# Substitutions in a minibinder against MazF

The starting design is a 76-residue minibinder that sits against the strands and neighbouring loops of MazF, a MazE/MazF-family toxin from Cyclonatronum.

Target sequence: MFKGDIVLIPLSYPNRSDDKMKLVPALILSEDDGAVTVSFISTNTEEQEPCDLILHPKKGNGLKVRSVVRLNKIITIEKSFMLGRLGTLSTREMRELNLRLLELFDLAL

Starting binder: MKLFFEDADLADEGDGLIIATDENGNLWVFQYDPEDDVLWQLRLEPGSIELKEEPVEDEETRERVKRNRERLRARQ

Predicted starting complex, target first:
């Protein structure tokens, strides 16, 4: 699993008493010893923020509807928690991701 | 089979990903393609990291998943 992969991850709230888990799509931003750092993906494109990355449905990325990557919503999880990979960003999508990350973190090349 | 559908969440607030649990606690994951009107079920094959998709052909299942998708969208 590498940066640019779109994966399904379990999401559980601490105050839940049932055994129910929510699976959500997420974009891998970075990978380290047994862990990945990801941003959540949403299909609610009406509430876009300036650093959101817009993804269009493609066979390669595994998305079926127009989606947004919430680049400011970042978590790190263990790789063993992932259900699997839906797809992977194209070269063009990866370039756009990197530009958005530079803006989000106020970085200069 | 009786399916219990997921709560809405920030990451899938509509017609992208639909998650349910059956009576035995098994997880069922679906994606709906509104352009082609195809409901896909996602499965992980043994020894793979890639999720595979199969079309859901059972009409009762399709209708239940689509109805729940419409219910979740209406909460927005």
């Amino acid at each position: 699993m590498f940066k640019g992969d779109i994966v399904l991850i379990p999401l559980s709230y601490p105050n839940r008493s049932d055994d129910k888990m929510k699976l959500v799509p997420a974009l891998i931003l970075s990978e380290d010893d047994g862990a990945v750092t990801v941003s959540f993906i949403s299909t609610n494109t009406e509430e876009q923020e300036p650093c959101d990355l817009i993804l269009h449905p493609k066979k390669g990325n595994g998305l079926k509807v127009r989606s947004v990557v919430r680049l400011n919503k970042i978590i790190t999880i263990e790789k063993s928690f992932m259900l699997g990979r839906l797809g992977t960003l194209s070269t063009r999508e990866m370039r756009e991701l990197n530009l958005r990350l530079l803006e989000l973190f106020d970085l200069a090349l | 089979m009786k399916l219990f559908f997921e709560d809405a969440d920030l990451a899938d607030e509509g017609d992208g990903l639909i998650i349910a649990t059956d009576e035995n606690g098994n997880l069922w994951v679906f994606q709906y393609d509104p352009e082609d009107d195809v409901l896909w079920q996602l499965r992980l094959e043994p020894g793979s990291i890639e999720l595979k998709e199969e079309p859901v052909e059972d009409e009762e299942t399709r209708e239940r998943v689509k109805r729940n998708r419409e219910r979740l969208r209406a909460r927005q």

The binder's I49 and L51 form backbone hydrogen bonds with target R85, and L51 lies against target L8 and L83 through L86. Binder Q31, W40 and E53 gather around target K64, while I19 and L27 meet target L23. Below, target residues are marked as such, and all others belong to the binder.

Every structure and outcome here is computed, and none has been checked by experiment.

## 1. What does Q76M do?

Result: Predicted affinity is about the same, so the starting design remains the running best. The C-terminal glutamine has no lasting contact with the target. Methionine reaches target N44, but that touch brings no evident benefit.

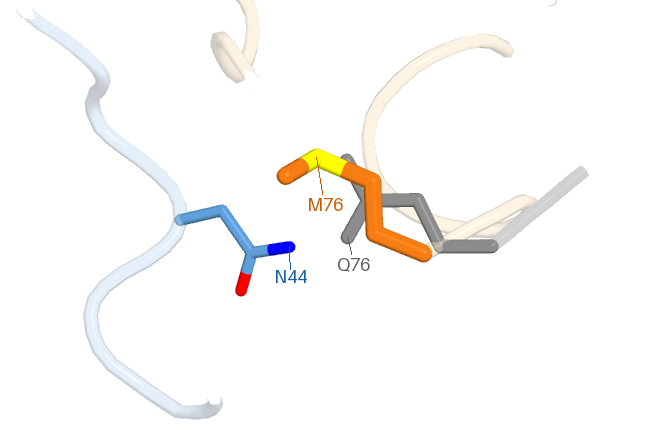
Q76M beside target N44, with the old side chain gray, the new one orange and target residues blue. Only one of the repeated predictions is pictured each time, with dashes for its possible hydrogen bonds; some don't hold up in repeat predictions, and the text doesn't count them.

## 2. How does E50D fare?

Result: Computed binding goes up, and D50 joins the running best. In this loop, glutamate only grazes target R85, whereas aspartate forms a salt bridge with it. The shorter side chain probably places the negative charge better. D33 also gains contact with target K64.

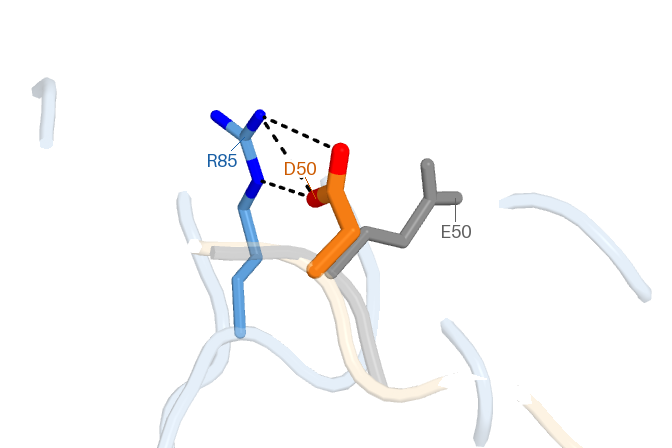
E50D with target R85.

## 3. What happens with L51W?

Result: The variant scores above the running best in the prediction and replaces it. Tryptophan keeps leucine's contacts with target L8 and L83 through L86, including the backbone bond to R85, and adds a hydrogen bond to the target G84 backbone. Its broad ring and NH donor seem to suit this largely hydrophobic patch. L10 and L44 gain contacts, while D15, D33 and I49 lose some.

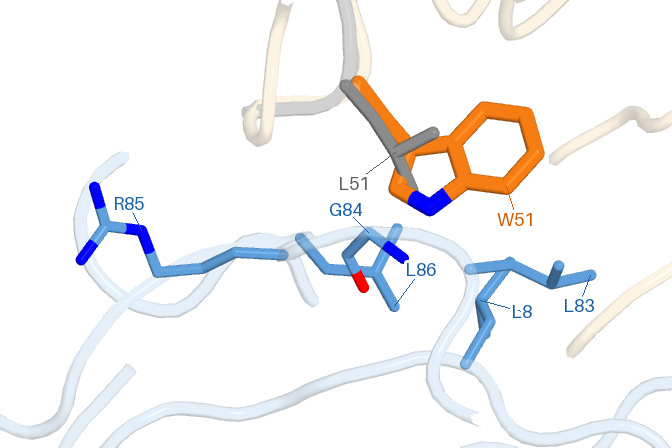
L51W with target L8 and L83 through L86.

## 4. What follows from E53Y?

Result: Predicted affinity is far lower. E53, in the fourth strand, forms a salt bridge with target K64. Tyrosine still touches that lysine and hydrogen-bonds to the target G62 backbone, but these contacts apparently cannot replace the charge pair.

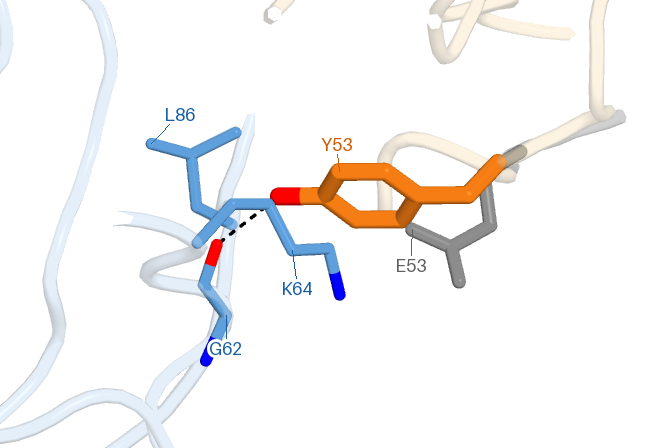
E53Y with target G62, K64 and L86.

## 5. How does L10G + L44Y perform?

Result: The pair comes out far behind in the prediction, with no reliable binding arrangement. Both leucines occupy loops, L10 against target Y13 and R16, and L44 against target L83 and G84. Glycine removes a hydrophobic side chain and tyrosine adds bulk, so either could be responsible.

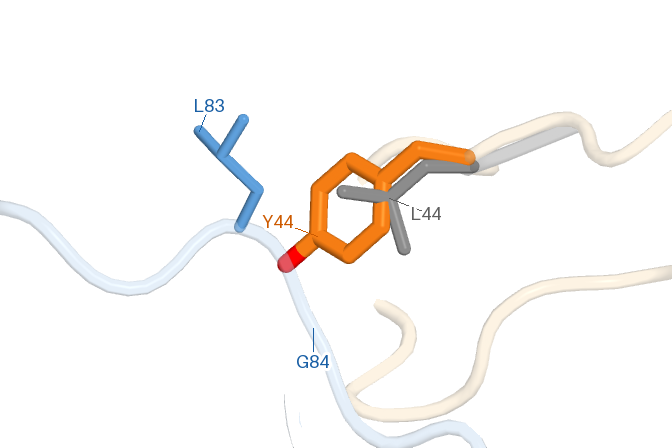
L44Y with target L83 and G84.

## 6. What is the effect of D50K?

Result: Computed binding goes down sharply, and the binder cannot be placed with confidence. Lysine puts a positive charge where aspartate pairs with target R85, likely turning attraction into repulsion.

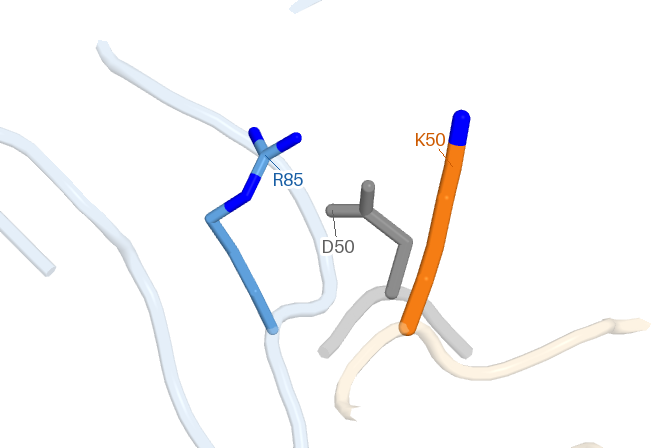
D50K with target R85.

## 7. What does E13K + V29I do?

Result: This variant scores far below the running best in predicted binding. Loop residue 13 trades faint contact with target I41 and T43 for faint contact with target E46. In the second strand, I29 skims target L8 and L23 just as valine does. The binder repositions, and L10 and L44 lose contacts. The charge reversal may be the cause, but neither substitution is tested alone.

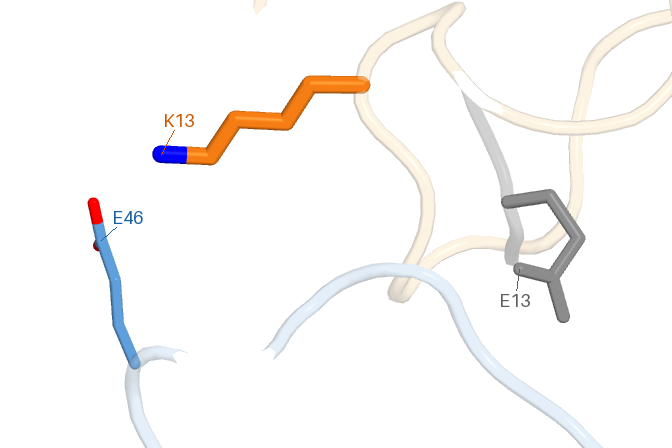
E13K near target E46, with the old binder overlaid on the new pose.

## 8. How does Q31E fare?

Result: Predicted affinity is lower. Both versions of this second-strand residue rest against target K64, but only glutamine hydrogen-bonds to the target G62 backbone. A charged glutamate lacks the amide's donor group, which may explain the loss despite the nearby lysine.

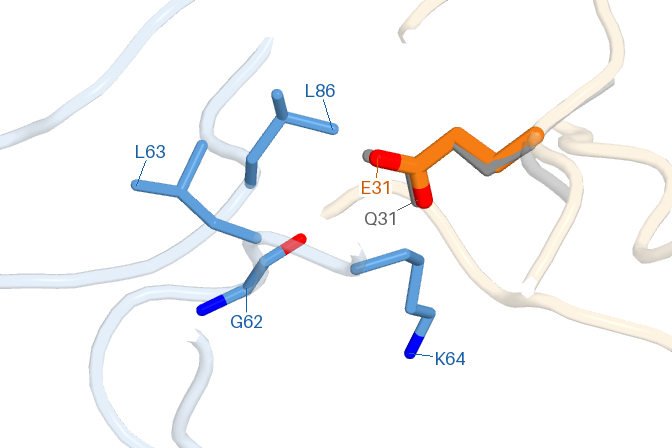
Q31E with target G62, L63, K64 and L86.

## 9. What happens with W40L + W51L?

Result: The pair is predicted to diminish binding. In the third strand, L40 only brushes target K64, which tryptophan lies against. L51 loses target L83 and the hydrogen bond to target G84. Undoing the gain from variant 3 probably contributes, leaving the cost of W40L uncertain.

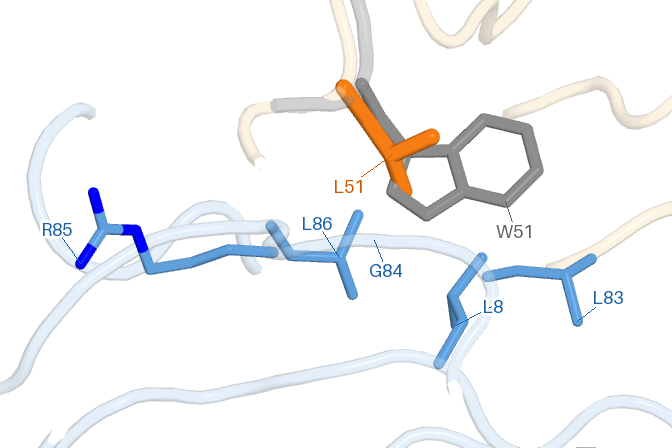
W51L with target L8 and L83 through L86.

## 10. What follows from W51D?

Result: Computed binding drops steeply, and no dependable complex emerges. Aspartate puts a small, charged group where the ring covers target L8, L83 and L86. It likely leaves those leucines exposed and is costly to bury.

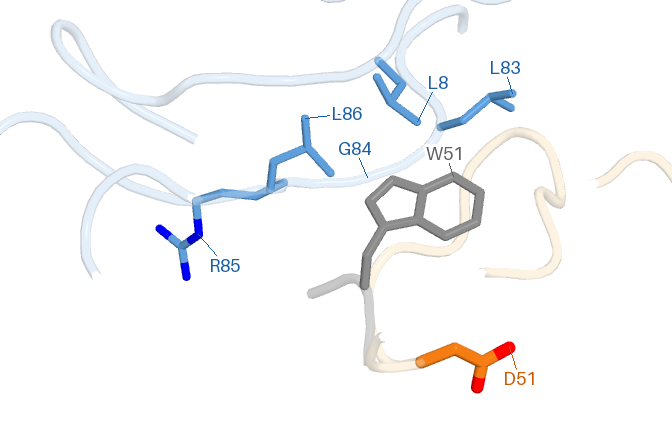
W51D with target L8 and L83 through L86, the variant overlaid on the earlier pose.

## 11. How does L42T perform?

Result: It comes out behind in the prediction. L42, in the third strand, lightly touches target L86, while threonine has no consistent contact. Although I49 gains contacts, L17 loses target L8, L44 loses target G84, and Q31 loses its bond to target G62. The leucine may therefore support the surrounding interface.

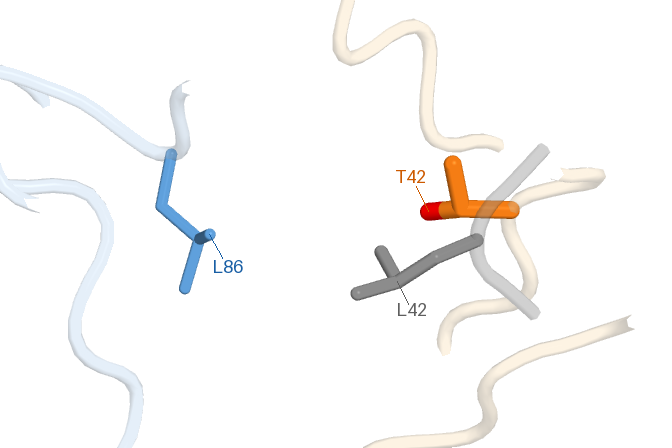
L42T with target L86.

## 12. What is the effect of E6Y + T21Q?

Result: Computed binding goes down. Loop residue E6 grazes target K22, whereas tyrosine settles against target K20. In the first strand, Q21 loses threonine's slight contact with target K20. Removing an acid near these lysines could be unfavorable, but the two effects cannot be separated.

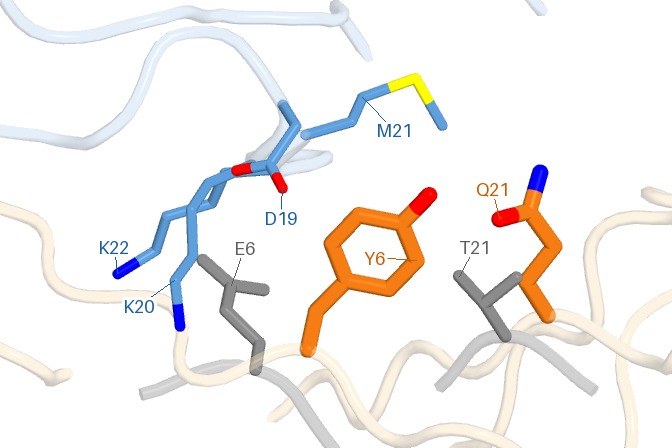
E6Y + T21Q with target D19, K20, M21 and K22.

## 13. What does L17W do?

Result: Predicted affinity is much lower. The loop leucine fits against target L8 and L23, while tryptophan meets target L8, P25 and L86, and the binder moves. New polar contacts appear, but L44 loses target L83 and G84, and W51 loses its bond to target G84. The ring seems too large to preserve the fit.

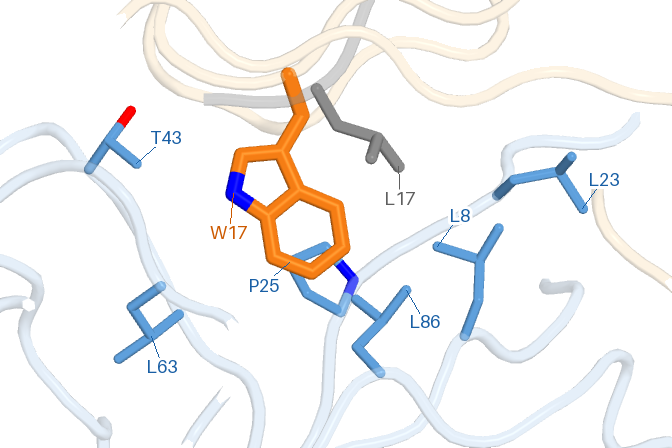
L17W with target L8, L23, P25, T43, L63 and L86.

## 14. How does A8Y + E53P fare?

Result: The variant falls far behind in the prediction, and its placement is uncertain. A8 sits in a loop without a persistent target contact, while E53 supplies the salt bridge to target K64. Losing that bridge is a plausible cause, though this pair alone cannot show it.

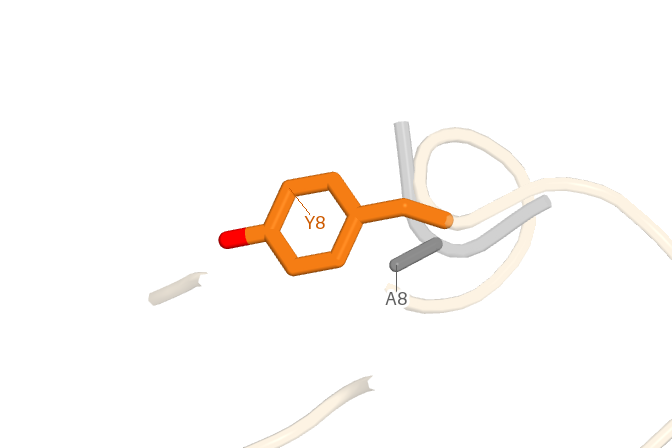
A8Y overlaid on the earlier pose, with no target residue close enough to draw.

## 15. What happens with E53P alone?

Result: It is predicted to diminish binding greatly, again leaving no trustworthy arrangement. Proline removes the charge facing target K64 and may distort the strand. It suffices to explain variant 14, so the effect of A8Y stays unknown.

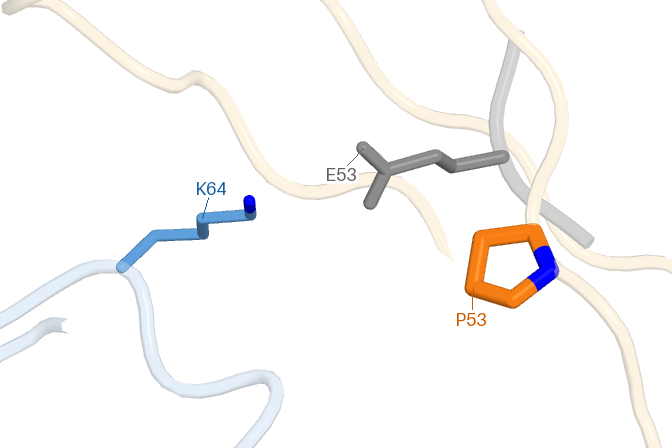
E53P with target K64.

## 16. What follows from W51T?

Result: Predicted binding falls far below that of the running best, with no convincing docked structure. Threonine is uncharged, but probably too small and polar to cover target L8, L83 and L86 as tryptophan does.

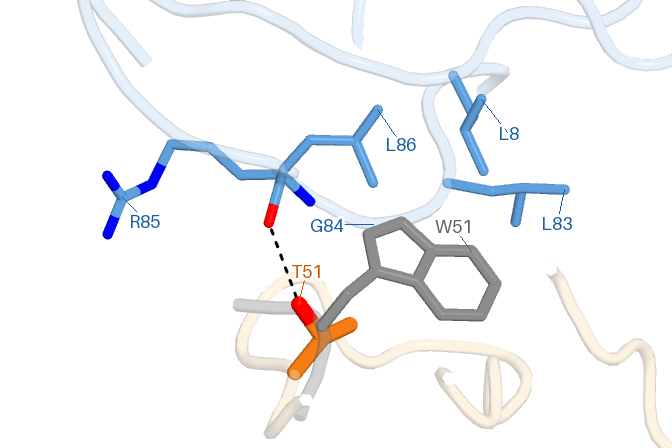
W51T with target L8 and L83 through L86.

## 17. How does N68Q + Q76M perform?

Result: The pair is predicted to boost binding greatly, and both substitutions enter the running best. Helix position 68 has no lasting target contact before or after. M76 now lies against target T43 and N44. E13 gains a salt bridge with target K22, contact with target V24 and a backbone hydrogen bond with target T43, while I19 loses target L23.

The loop around E13 may be better seated. However, Q76M alone made little difference in the starting design and N68Q is never isolated, so neither can take the credit.

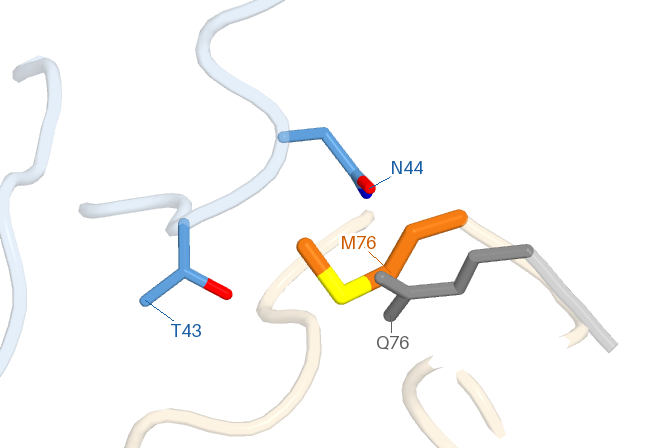
Q76M with target T43 and N44.

## 18. What is the effect of V29F + M76D?

Result: Computed binding goes down heavily, and the model finds no secure placement. Phenylalanine may crowd the spot where valine skims target L8 and L23. Aspartate replaces the methionine against target T43 and N44 with a short, charged group. Either could account for the drop.

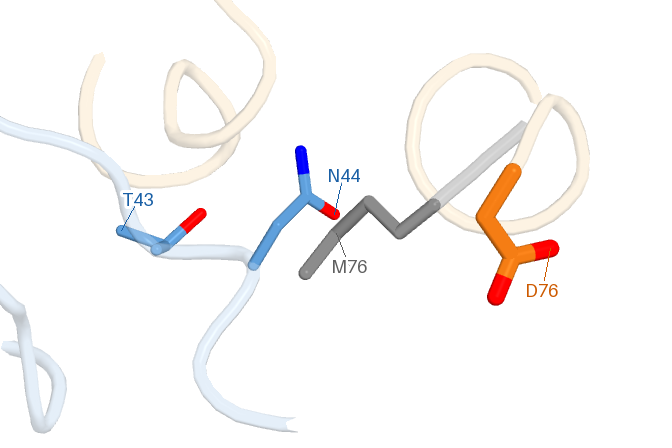
M76D with target T43 and N44, the variant overlaid on the earlier pose.

## 19. What does G16H do?

Result: Predicted affinity is far lower. The loop glycine just touches target T43, while histidine presses against target P25 and T43. L17 and I19 gain contacts, but E13 loses its backbone bond with target T43, E6 loses contact with target K22, and L17 leaves target P25. This loop probably needs glycine's small size or flexibility.

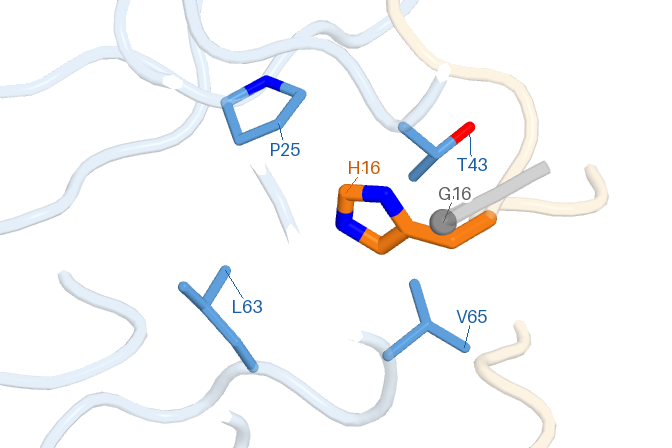
G16H with target P25, T43, L63 and V65.

## What does this target want from a binder?

The overall best is variant 17, which carries E50D + L51W + N68Q + Q76M. Its modelled interface is confident, and its predicted affinity is far higher than the starting design's.

Final binder: MKLFFEDADLADEGDGLIIATDENGNLWVFQYDPEDDVLWQLRLEPGSIDWKEEPVEDEETRERVKRQRERLRARM

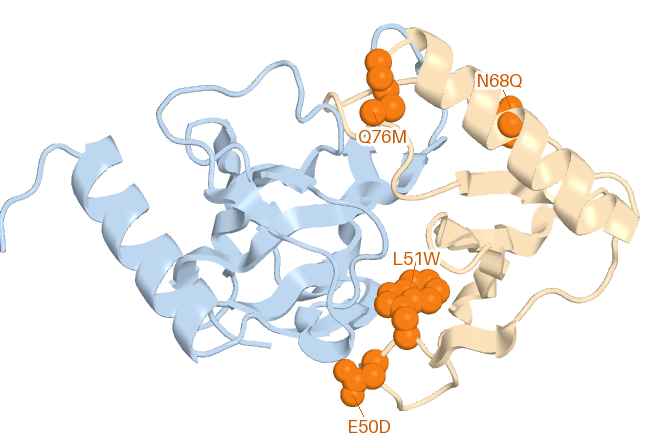
The final complex, with the target pale blue, the binder pale orange and side chains that differ from the start as orange spheres.

The predictions favor tryptophan at binder position 51, covering target L8 and L83 through L86, with aspartate at 50 pairing with target R85. Around target K64, they favor glutamate at 53 for the salt bridge and glutamine at 31 for the hydrogen bond to target G62, with W40 alongside.

The binder's E6 to L17 stretch carries another part of the interface. Its acids E6, D12 and E13 pair with target K20, R70 and K22 respectively, and its backbone bonds with target T43. Here the predictions prefer glycine at 16 and leucine at 17. Leucine is also preferred at 42, while Q68 and M76 are supported only as a pair.

The computed results argue against small polar residues at 51, a positive charge at 50, losing the acid at 53 or the amide at 31, and extra bulk at 16 or 17. Added contacts seem to help little when they displace the salt bridges and backbone bonds already there.